Designing a minibinder against a Campylobacter MmcQ/YjbR family protein

The target was a putative DNA-binding protein of the MmcQ/YjbR family from Campylobacter.

Target sequence: MILEDILAHILTKYKVAPENIFVKHPGVSVFRHKISKKWFALLLSVKVEKIKYDDVDFDGTITLLNLKLPPGLIVLLTDNKTFLPAYHMNKRHWISINLDSPQINKGLVYDLIKQSFDLSLKEQEI

Starting binder sequence: MILTDAEKRKLVKKLAKKLLDVVEKGGASKSIKADVELFAEISKSAQDDELDFYIDYYKKALQ

In silico complex, binder last:
């Protein structure tokens, strides 16, 4: 499953384990820089009825990875299928990646995770 | 009026509670209440540079 590959990638490359900081929402995981505690990813599940989603025949739940990216890249990527407006976060600075998308590209996802990780590192400098 | 980050965080907490109250009194489903509660938890844990987004969101939702 792509989710297991993504979790292993983040742990191996960045040494960051998922954190379930919301007691009432144990299925929600946050990925934070170790020192600054800045979030660079959020993992959650959502019913498609709660989002703009172009697959009208699907009424189930999808798994989203929210990443922080530059606004121009978010505009370029957003297709309302694999790359969705960020769920529950600032859509100008975050994007939701539908990990259940049949068009998902693992290499692109890994590159975007690196960009989010690096962007959040730069923001901790004053 | 310019708010400090601490004042913004207090405002986020206040607005989140107001929205949860409105949703509860309006008879929202358990699914909707749980989703608004998750949004509220995320907003209360948000970093300082994201607080304006959540404040603006709540103000619009409470209009």
């Amino acid at each position: 499953m792509i989710l297991e590959d993504i979790l292993a990638h983040i742990l191996t490359k960045y040494k960051v384990a998922p954190e379930n900081i919301f007691v009432k929402h144990p299925g929600v995981s946050v990925f934070r820089h170790k020192i600054s505690k800045k979030w660079f990813a959020l993992l959650l599940s959502v019913k498609v009825e709660k989002i703009k989603y172009d697959d009208v025949d699907f009424d189930g739940t999808i798994t989203l990875l929210n990443l922080k990216l530059p606004p121009g890249l978010i505009v370029l990527l957003t297709d309302n299928k694999t790359f969705l407006p960020a769920y529950h976060m600032n859509k100008r600075h975050w994007i939701s990646i539908n990990l259940d998308s049949p068009q998902i590209n693992k290499g692109l996802v890994y590159d975007l995770i690196k960009q989010s990780f690096d962007l959040s590192l730069k923001e901790q400098e004053i | 009026m310019i708010l400090t980050d601490a004042e913004k965080r207090k405002l986020v907490k206040k607005l989140a509670k107001k929205l949860l109250d409105v949703v509860e009194k309006g008879g929202a489903s358990k699914s909707i209440k749980a989703d608004v509660e998750l949004f509220a938890e995320i907003s209360k844990s948000a970093q300082d540079d994201e607080l304006d987004f959540y404040i603006d969101y709540y103000k619009k939702a409470l209009q």

All structures here were computed, and every effect on binding is a prediction drawn from the modelled interface, not a measurement.

The first design made two swaps in the binder's second helix, E37→Q and L38→N, and was a far poorer predicted binder than the parent sequence (the best design so far, here the starting one). E37 had only grazed the target's K24 and H25, whereas L38 had rested against its H25, V28 and H88. The variant could not be placed reliably on the target. Putting a polar amide where leucine had covered that patch was the likelier cause, though the swaps were not separated.

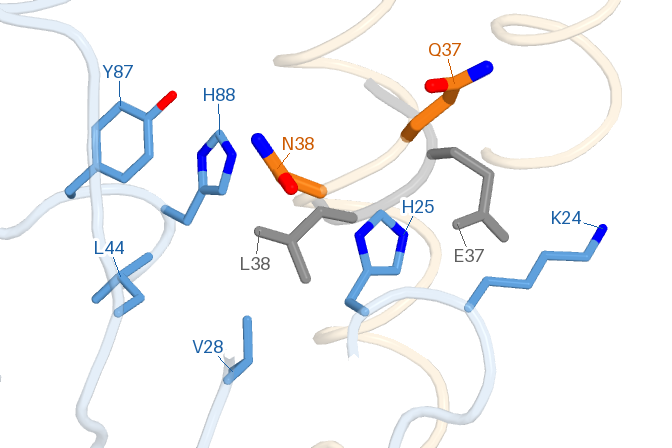
E37→Q and L38→N laid onto the parent's pose near target H25, V28 and H88, with old side chains gray, new ones orange and target residues blue. Throughout, dashed lines are the polar contacts of just the one model drawn; the description keeps to bonds found in a majority of the models.

With F53→R and Y54→Q in its third helix, the binder was predicted to bind much more weakly. F53 had lain against the target's M89 and N90, and Y54 had hydrogen-bonded to the backbone of target H88. No dependable pose emerged. Flexible polar chains may have been poor substitutes for rigid rings along this loop.

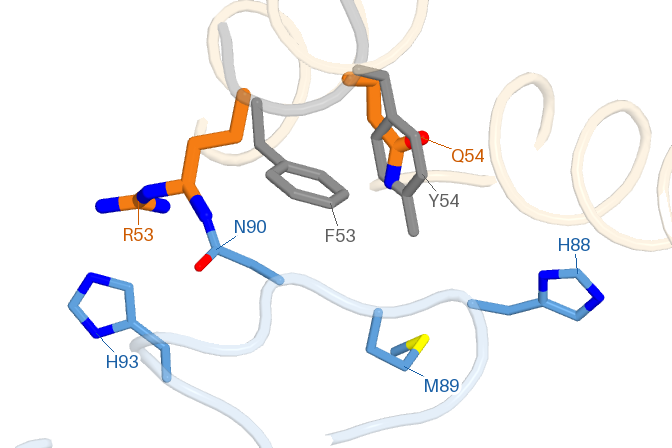
F53→R and Y54→Q beside target H88, M89 and N90.

The single swap D35→L, in the second helix, gave a far poorer predicted binder. The aspartate had touched the target's K50 and hydrogen-bonded to its Y87 and H88, with the binder's backbone also bonding to H88. The leucine variant had no convincing position on the target. Leucine is similar in shape but cannot hydrogen-bond through its side chain, which suggested that the carboxylate mattered.

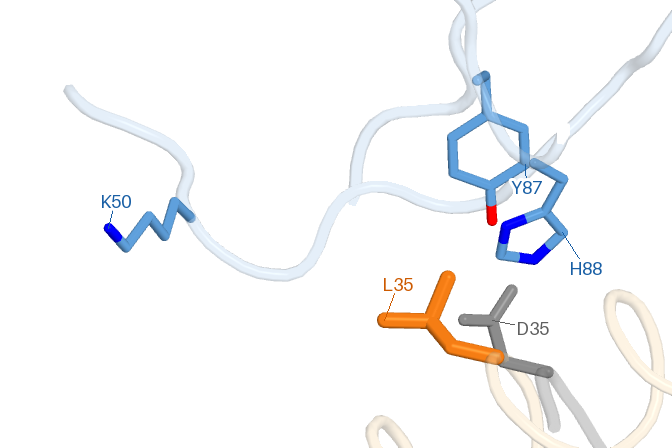
D35→L with target K50, Y87 and H88.

Next came D35→G with E50→N, a design predicted to bind far more weakly. Glycine removed the side chain that had bonded to target Y87 and H88, and it also tends to destabilize helices. In the third helix, asparagine replaced a glutamate that had hydrogen-bonded to target W94. The complex was too uncertain to show which change cost more.

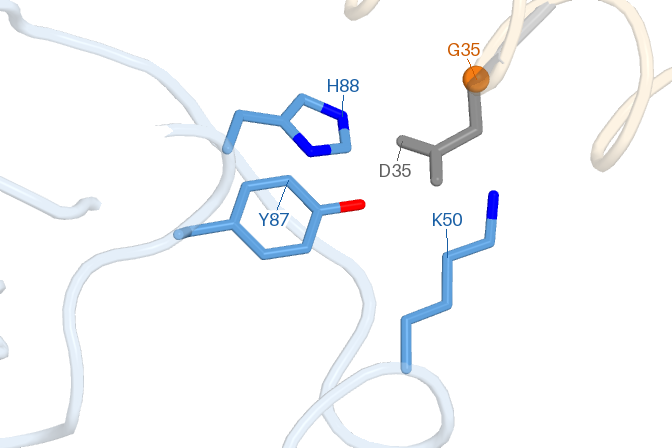
D35→G laid onto the parent's pose near target K50, Y87 and H88.

F53→I on its own made the binder a much poorer predicted partner. Phenylalanine had covered both M89 and N90 of the target, but isoleucine kept only N90. Both side chains are hydrophobic, so the position apparently needed the reach or flat face of a ring as well.

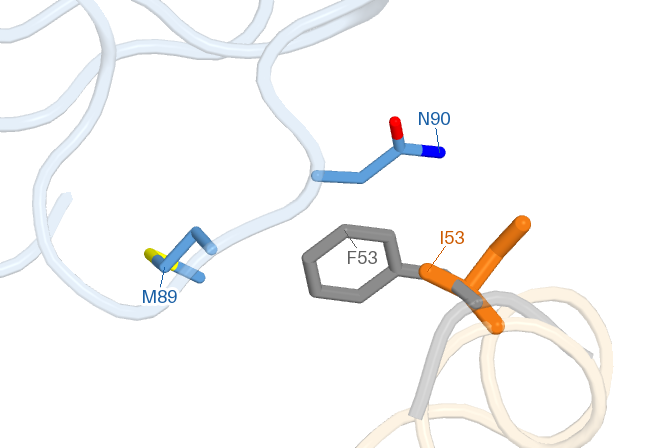
F53→I next to target M89 and N90.

A design pairing D35→Q with E50→G was predicted to bind much more weakly. Q35 merely brushed the target's Y87 and H88, where aspartate had made hydrogen bonds, and G50 gave up the bond to target W94. The binder's S31 also lost its backbone bond to target K50. Glutamine is polar, but here the longer, neutral side chain did not reproduce aspartate's contacts.

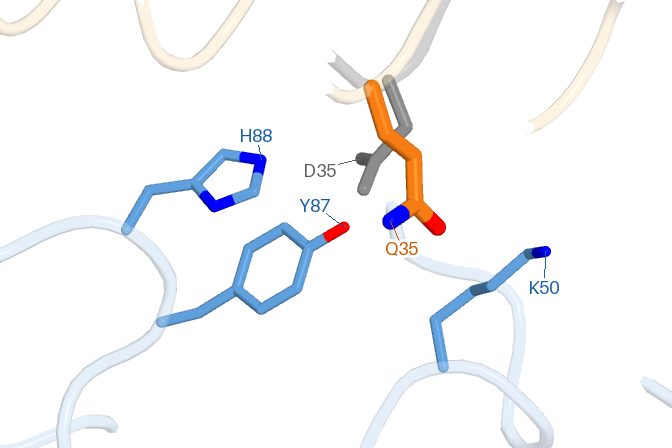
D35→Q with target K50, Y87 and H88.

Shortening an acid in the second helix, E37→D, produced a better predicted binder. Glutamate had hardly reached the target's K24 and H25, while aspartate settled against H25 and hydrogen-bonded to it. The backbone of the binder's L38 gained a bond to H25 too. The shorter chain probably held the same charge in a more useful place. This design became the parent sequence.

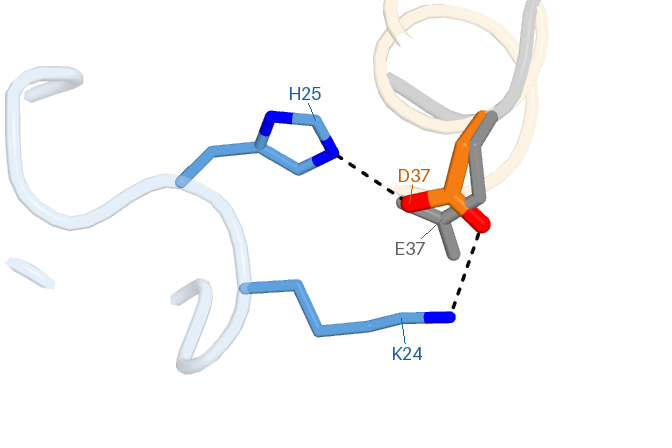
E37→D near target K24 and H25.

After K18→E, in the first helix, the design was predicted to bind about as tightly as before. Neither residue made a lasting contact with the target, which likely explained why reversing the charge did so little. A salt bridge between the binder's D49 and target K38 disappeared without evident cost. The parent sequence kept K18.

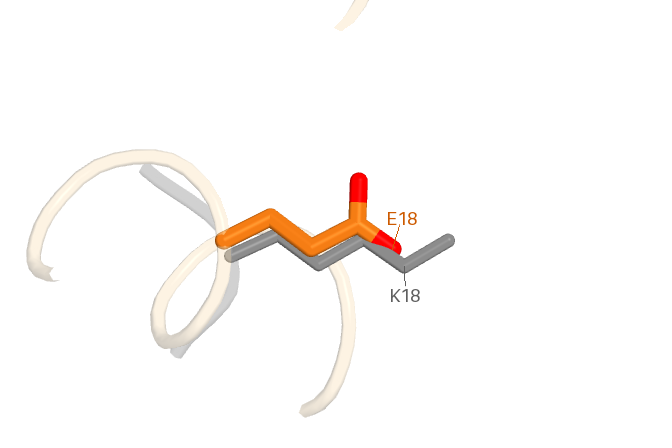
K18→E, with no target residue close enough to be drawn.

Combining E50→I and F53→Y yielded a far poorer predicted binder. In the parent sequence, E50 had formed a salt bridge with target K68 as well as its bond to W94; isoleucine could make neither and only skimmed N90 and W94. Y53 lay on the target's M89 and N90 just as phenylalanine had. The binder also lost the D35 backbone bond to target H88, the Q47 bond to target K37 and the D49 bridge to target K38. The contacts pointed toward the missing acid as the main problem.

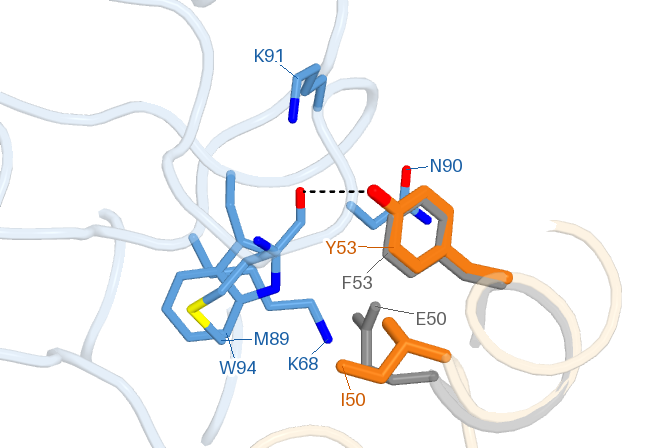
E50→I and F53→Y among target K68, M89, N90 and W94.

The design carrying Q47→N and F53→Y was predicted to bind more tightly. In the loop between the second and third helices, Q47 had bonded to the backbone of target K37 and leaned on K38. N47 bonded to the backbone of W39 instead and nestled against both K38 and W39. Y53 preserved the ring's contacts, and the binder's E50 now also rested on target W94. The shorter amide may have seated the loop better, although neither swap was tested alone. Both entered the parent sequence.

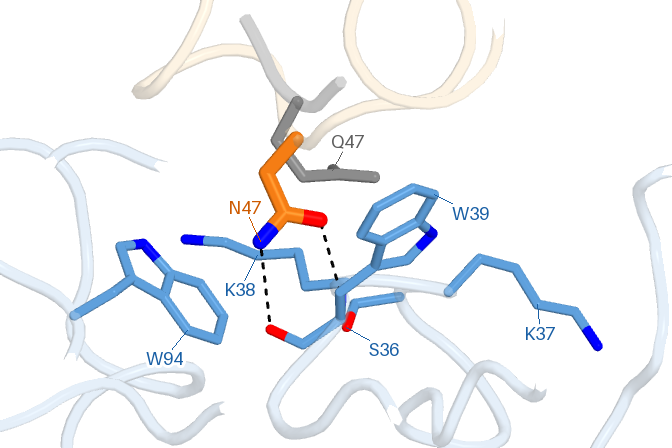
Q47→N beside target K37, K38 and W39.

E50→Y gave a poorer predicted binder. Tyrosine spread across the target's K68, N90, H93 and W94 and hydrogen-bonded to H93 and E123, but it gave up glutamate's salt bridge to K68 and bond to W94. The binder's D49 lost its own bridge to K68, and N47 shifted from target W39 toward S36 and K37. The broader contact seemingly did not make up for the lost charge pairing and the rearranged loop.

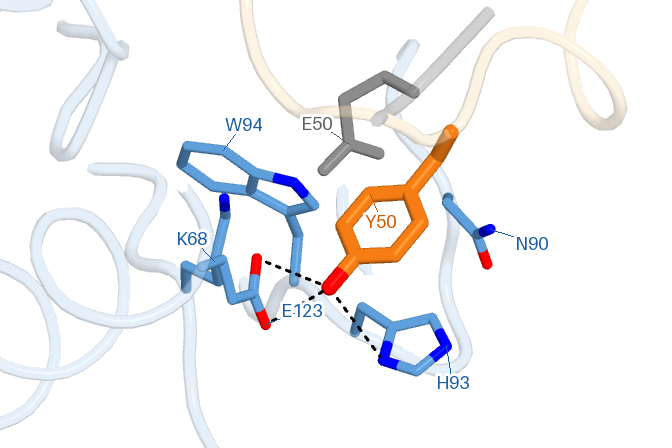
E50→Y among target K68, N90, H93, W94 and E123.

Swapping E50→T together with Y54→E led to a design predicted to bind far more weakly, with no trustworthy pose. Threonine lacked the charge that had paired with target K68, and glutamate lacked the hydroxyl that tyrosine could donate to the backbone of target H88. Either loss could have been responsible.

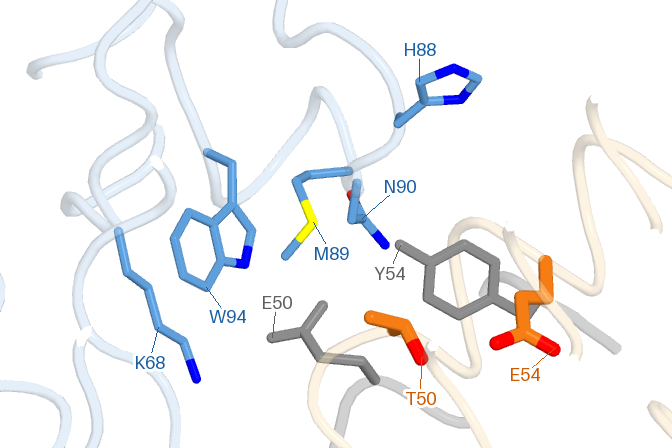
E50→T and Y54→E near target K68, H88 and W94.

E41→L with D49→E was a much poorer predicted binder. E41, in the second helix, had lain against target F22, and D49, in the third, had formed salt bridges with target K38 and K68. The variant's placement was uncertain. Leucine beside an aromatic ring and one acid for another both looked reasonable, so the old contacts did not explain the result.

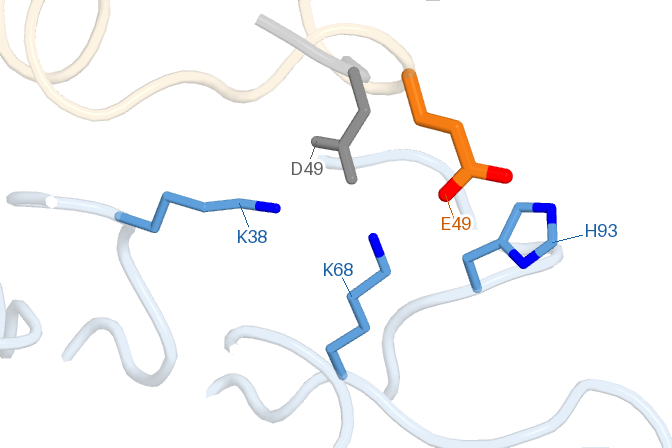
D49→E laid onto the parent's pose near target K38, K68 and H93.

The design with D35→Y was predicted to bind far more weakly. Tyrosine leaned on the target's Y87 and H88, and the binder's backbone bond to H88 survived, but the side-chain hydrogen bonds and the contact with target K50 were gone. As with the earlier replacements, the site appeared to prefer a compact acid.

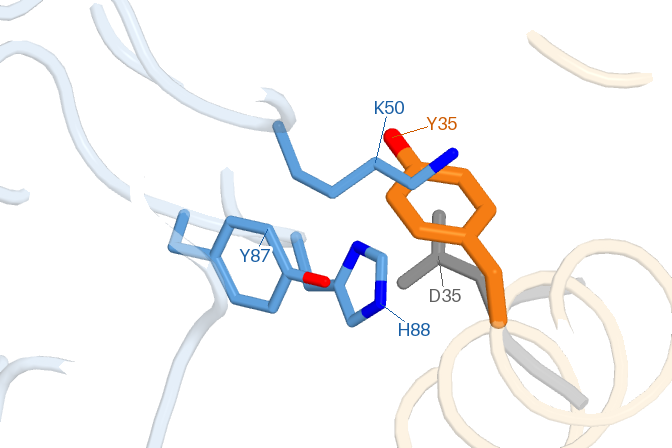
D35→Y with target K50, Y87 and H88.

Two second-helix swaps, A34→L and L38→N, made a far poorer predicted binder. A34 had made only glancing contact with target H25, while L38 had covered H25, V28 and H88 and bonded to H25 through its backbone. The variant found no clear seat on the target. A second large drop with N38 strengthened the case for leucine there, though crowding by L34 might have contributed.

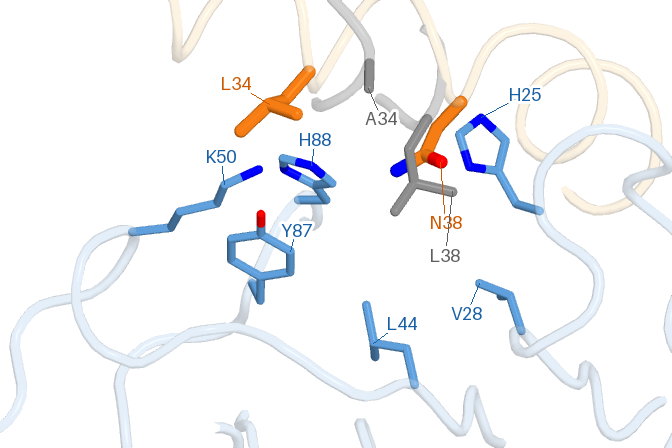
A34→L and L38→N laid onto the parent's pose near target H25, V28 and H88.

With F39→I and E41→F in the same helix, the design was predicted to bind much more weakly. I39 still touched target H88, and F41 extended its contact from target F22 to K24 and H25. However, the binder's D35 lost its bonds to H88, and L38 lost its backbone bond to H25. The altered bulk may have nudged the helix away from its polar partners.

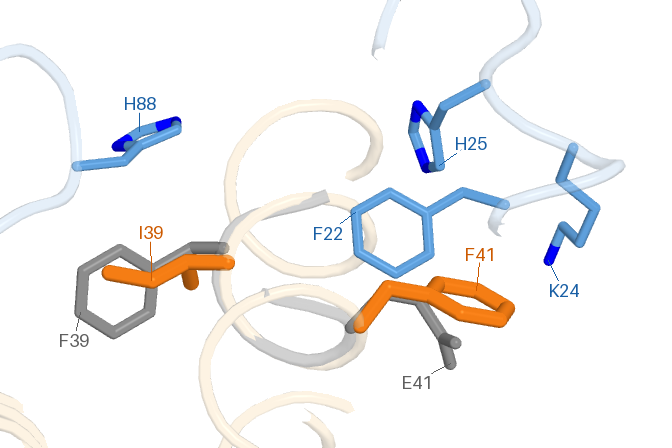
F39→I and E41→F beside target F22, K24, H25 and H88.

S45→G with E50→D gave a better predicted binder. Late in the second helix, serine had sat against the target's F22 and W39, whereas glycine only grazed W39. D50 dropped the salt bridge to target K68 but kept a hydrogen bond to W94 and added one to N90, and the binder's Y53 gained a bond to the backbone of target M89. The shorter acid may have drawn the third helix toward that loop, though glycine's share was unknown. Both swaps were carried forward.

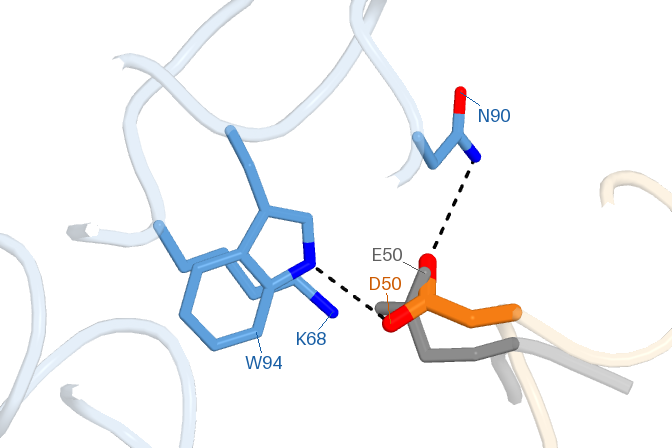
E50→D with target K68, N90 and W94.

That design was the best overall. With E37→D, S45→G, Q47→N, E50→D and F53→Y, it was a far better predicted binder than the start and had a confidently modelled interface.

Final binder sequence: MILTDAEKRKLVKKLAKKLLDVVEKGGASKSIKADVDLFAEISKGANDDDLDYYIDYYKKALQ

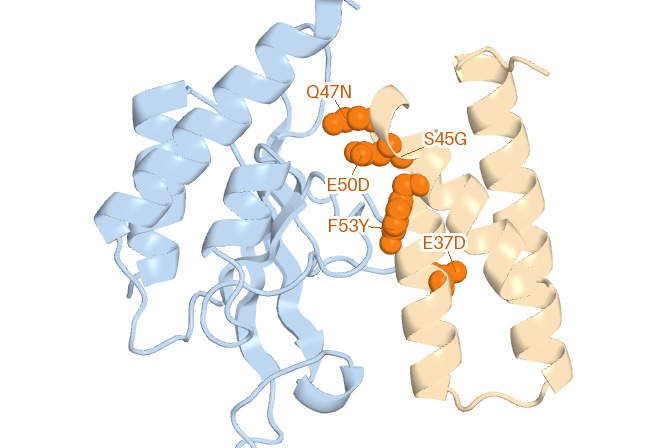
The final complex, with the target pale blue, the binder pale orange and side chains that differ from the start as orange spheres.

The predictions favored short polar side chains around a hydrophobic center. On the binder's second helix, they favored aspartate at 35 for the target's Y87 and H88, and aspartate at 37 for its H25. The center was formed by the binder's L38, F39 and I42, which all met target H88, although none was varied alone. Asparagine at binder position 47 appeared to suit target K38 and W39.

On the third helix, the predictions favored an aromatic ring at 53 over target M89 and N90, and an acid at 50 able to hydrogen-bond to target W94. Aspartate served there even without a bridge to target K68, which the binder's D49 still supplied. Y54, bonded to the backbone of target H88, also looked worth keeping, though it was only changed in pairs. The swaps to avoid, by these predictions, were those that replaced D35, removed the acid at 50 or the ring at 53, put asparagine at 38, or widened contact at the expense of existing hydrogen bonds.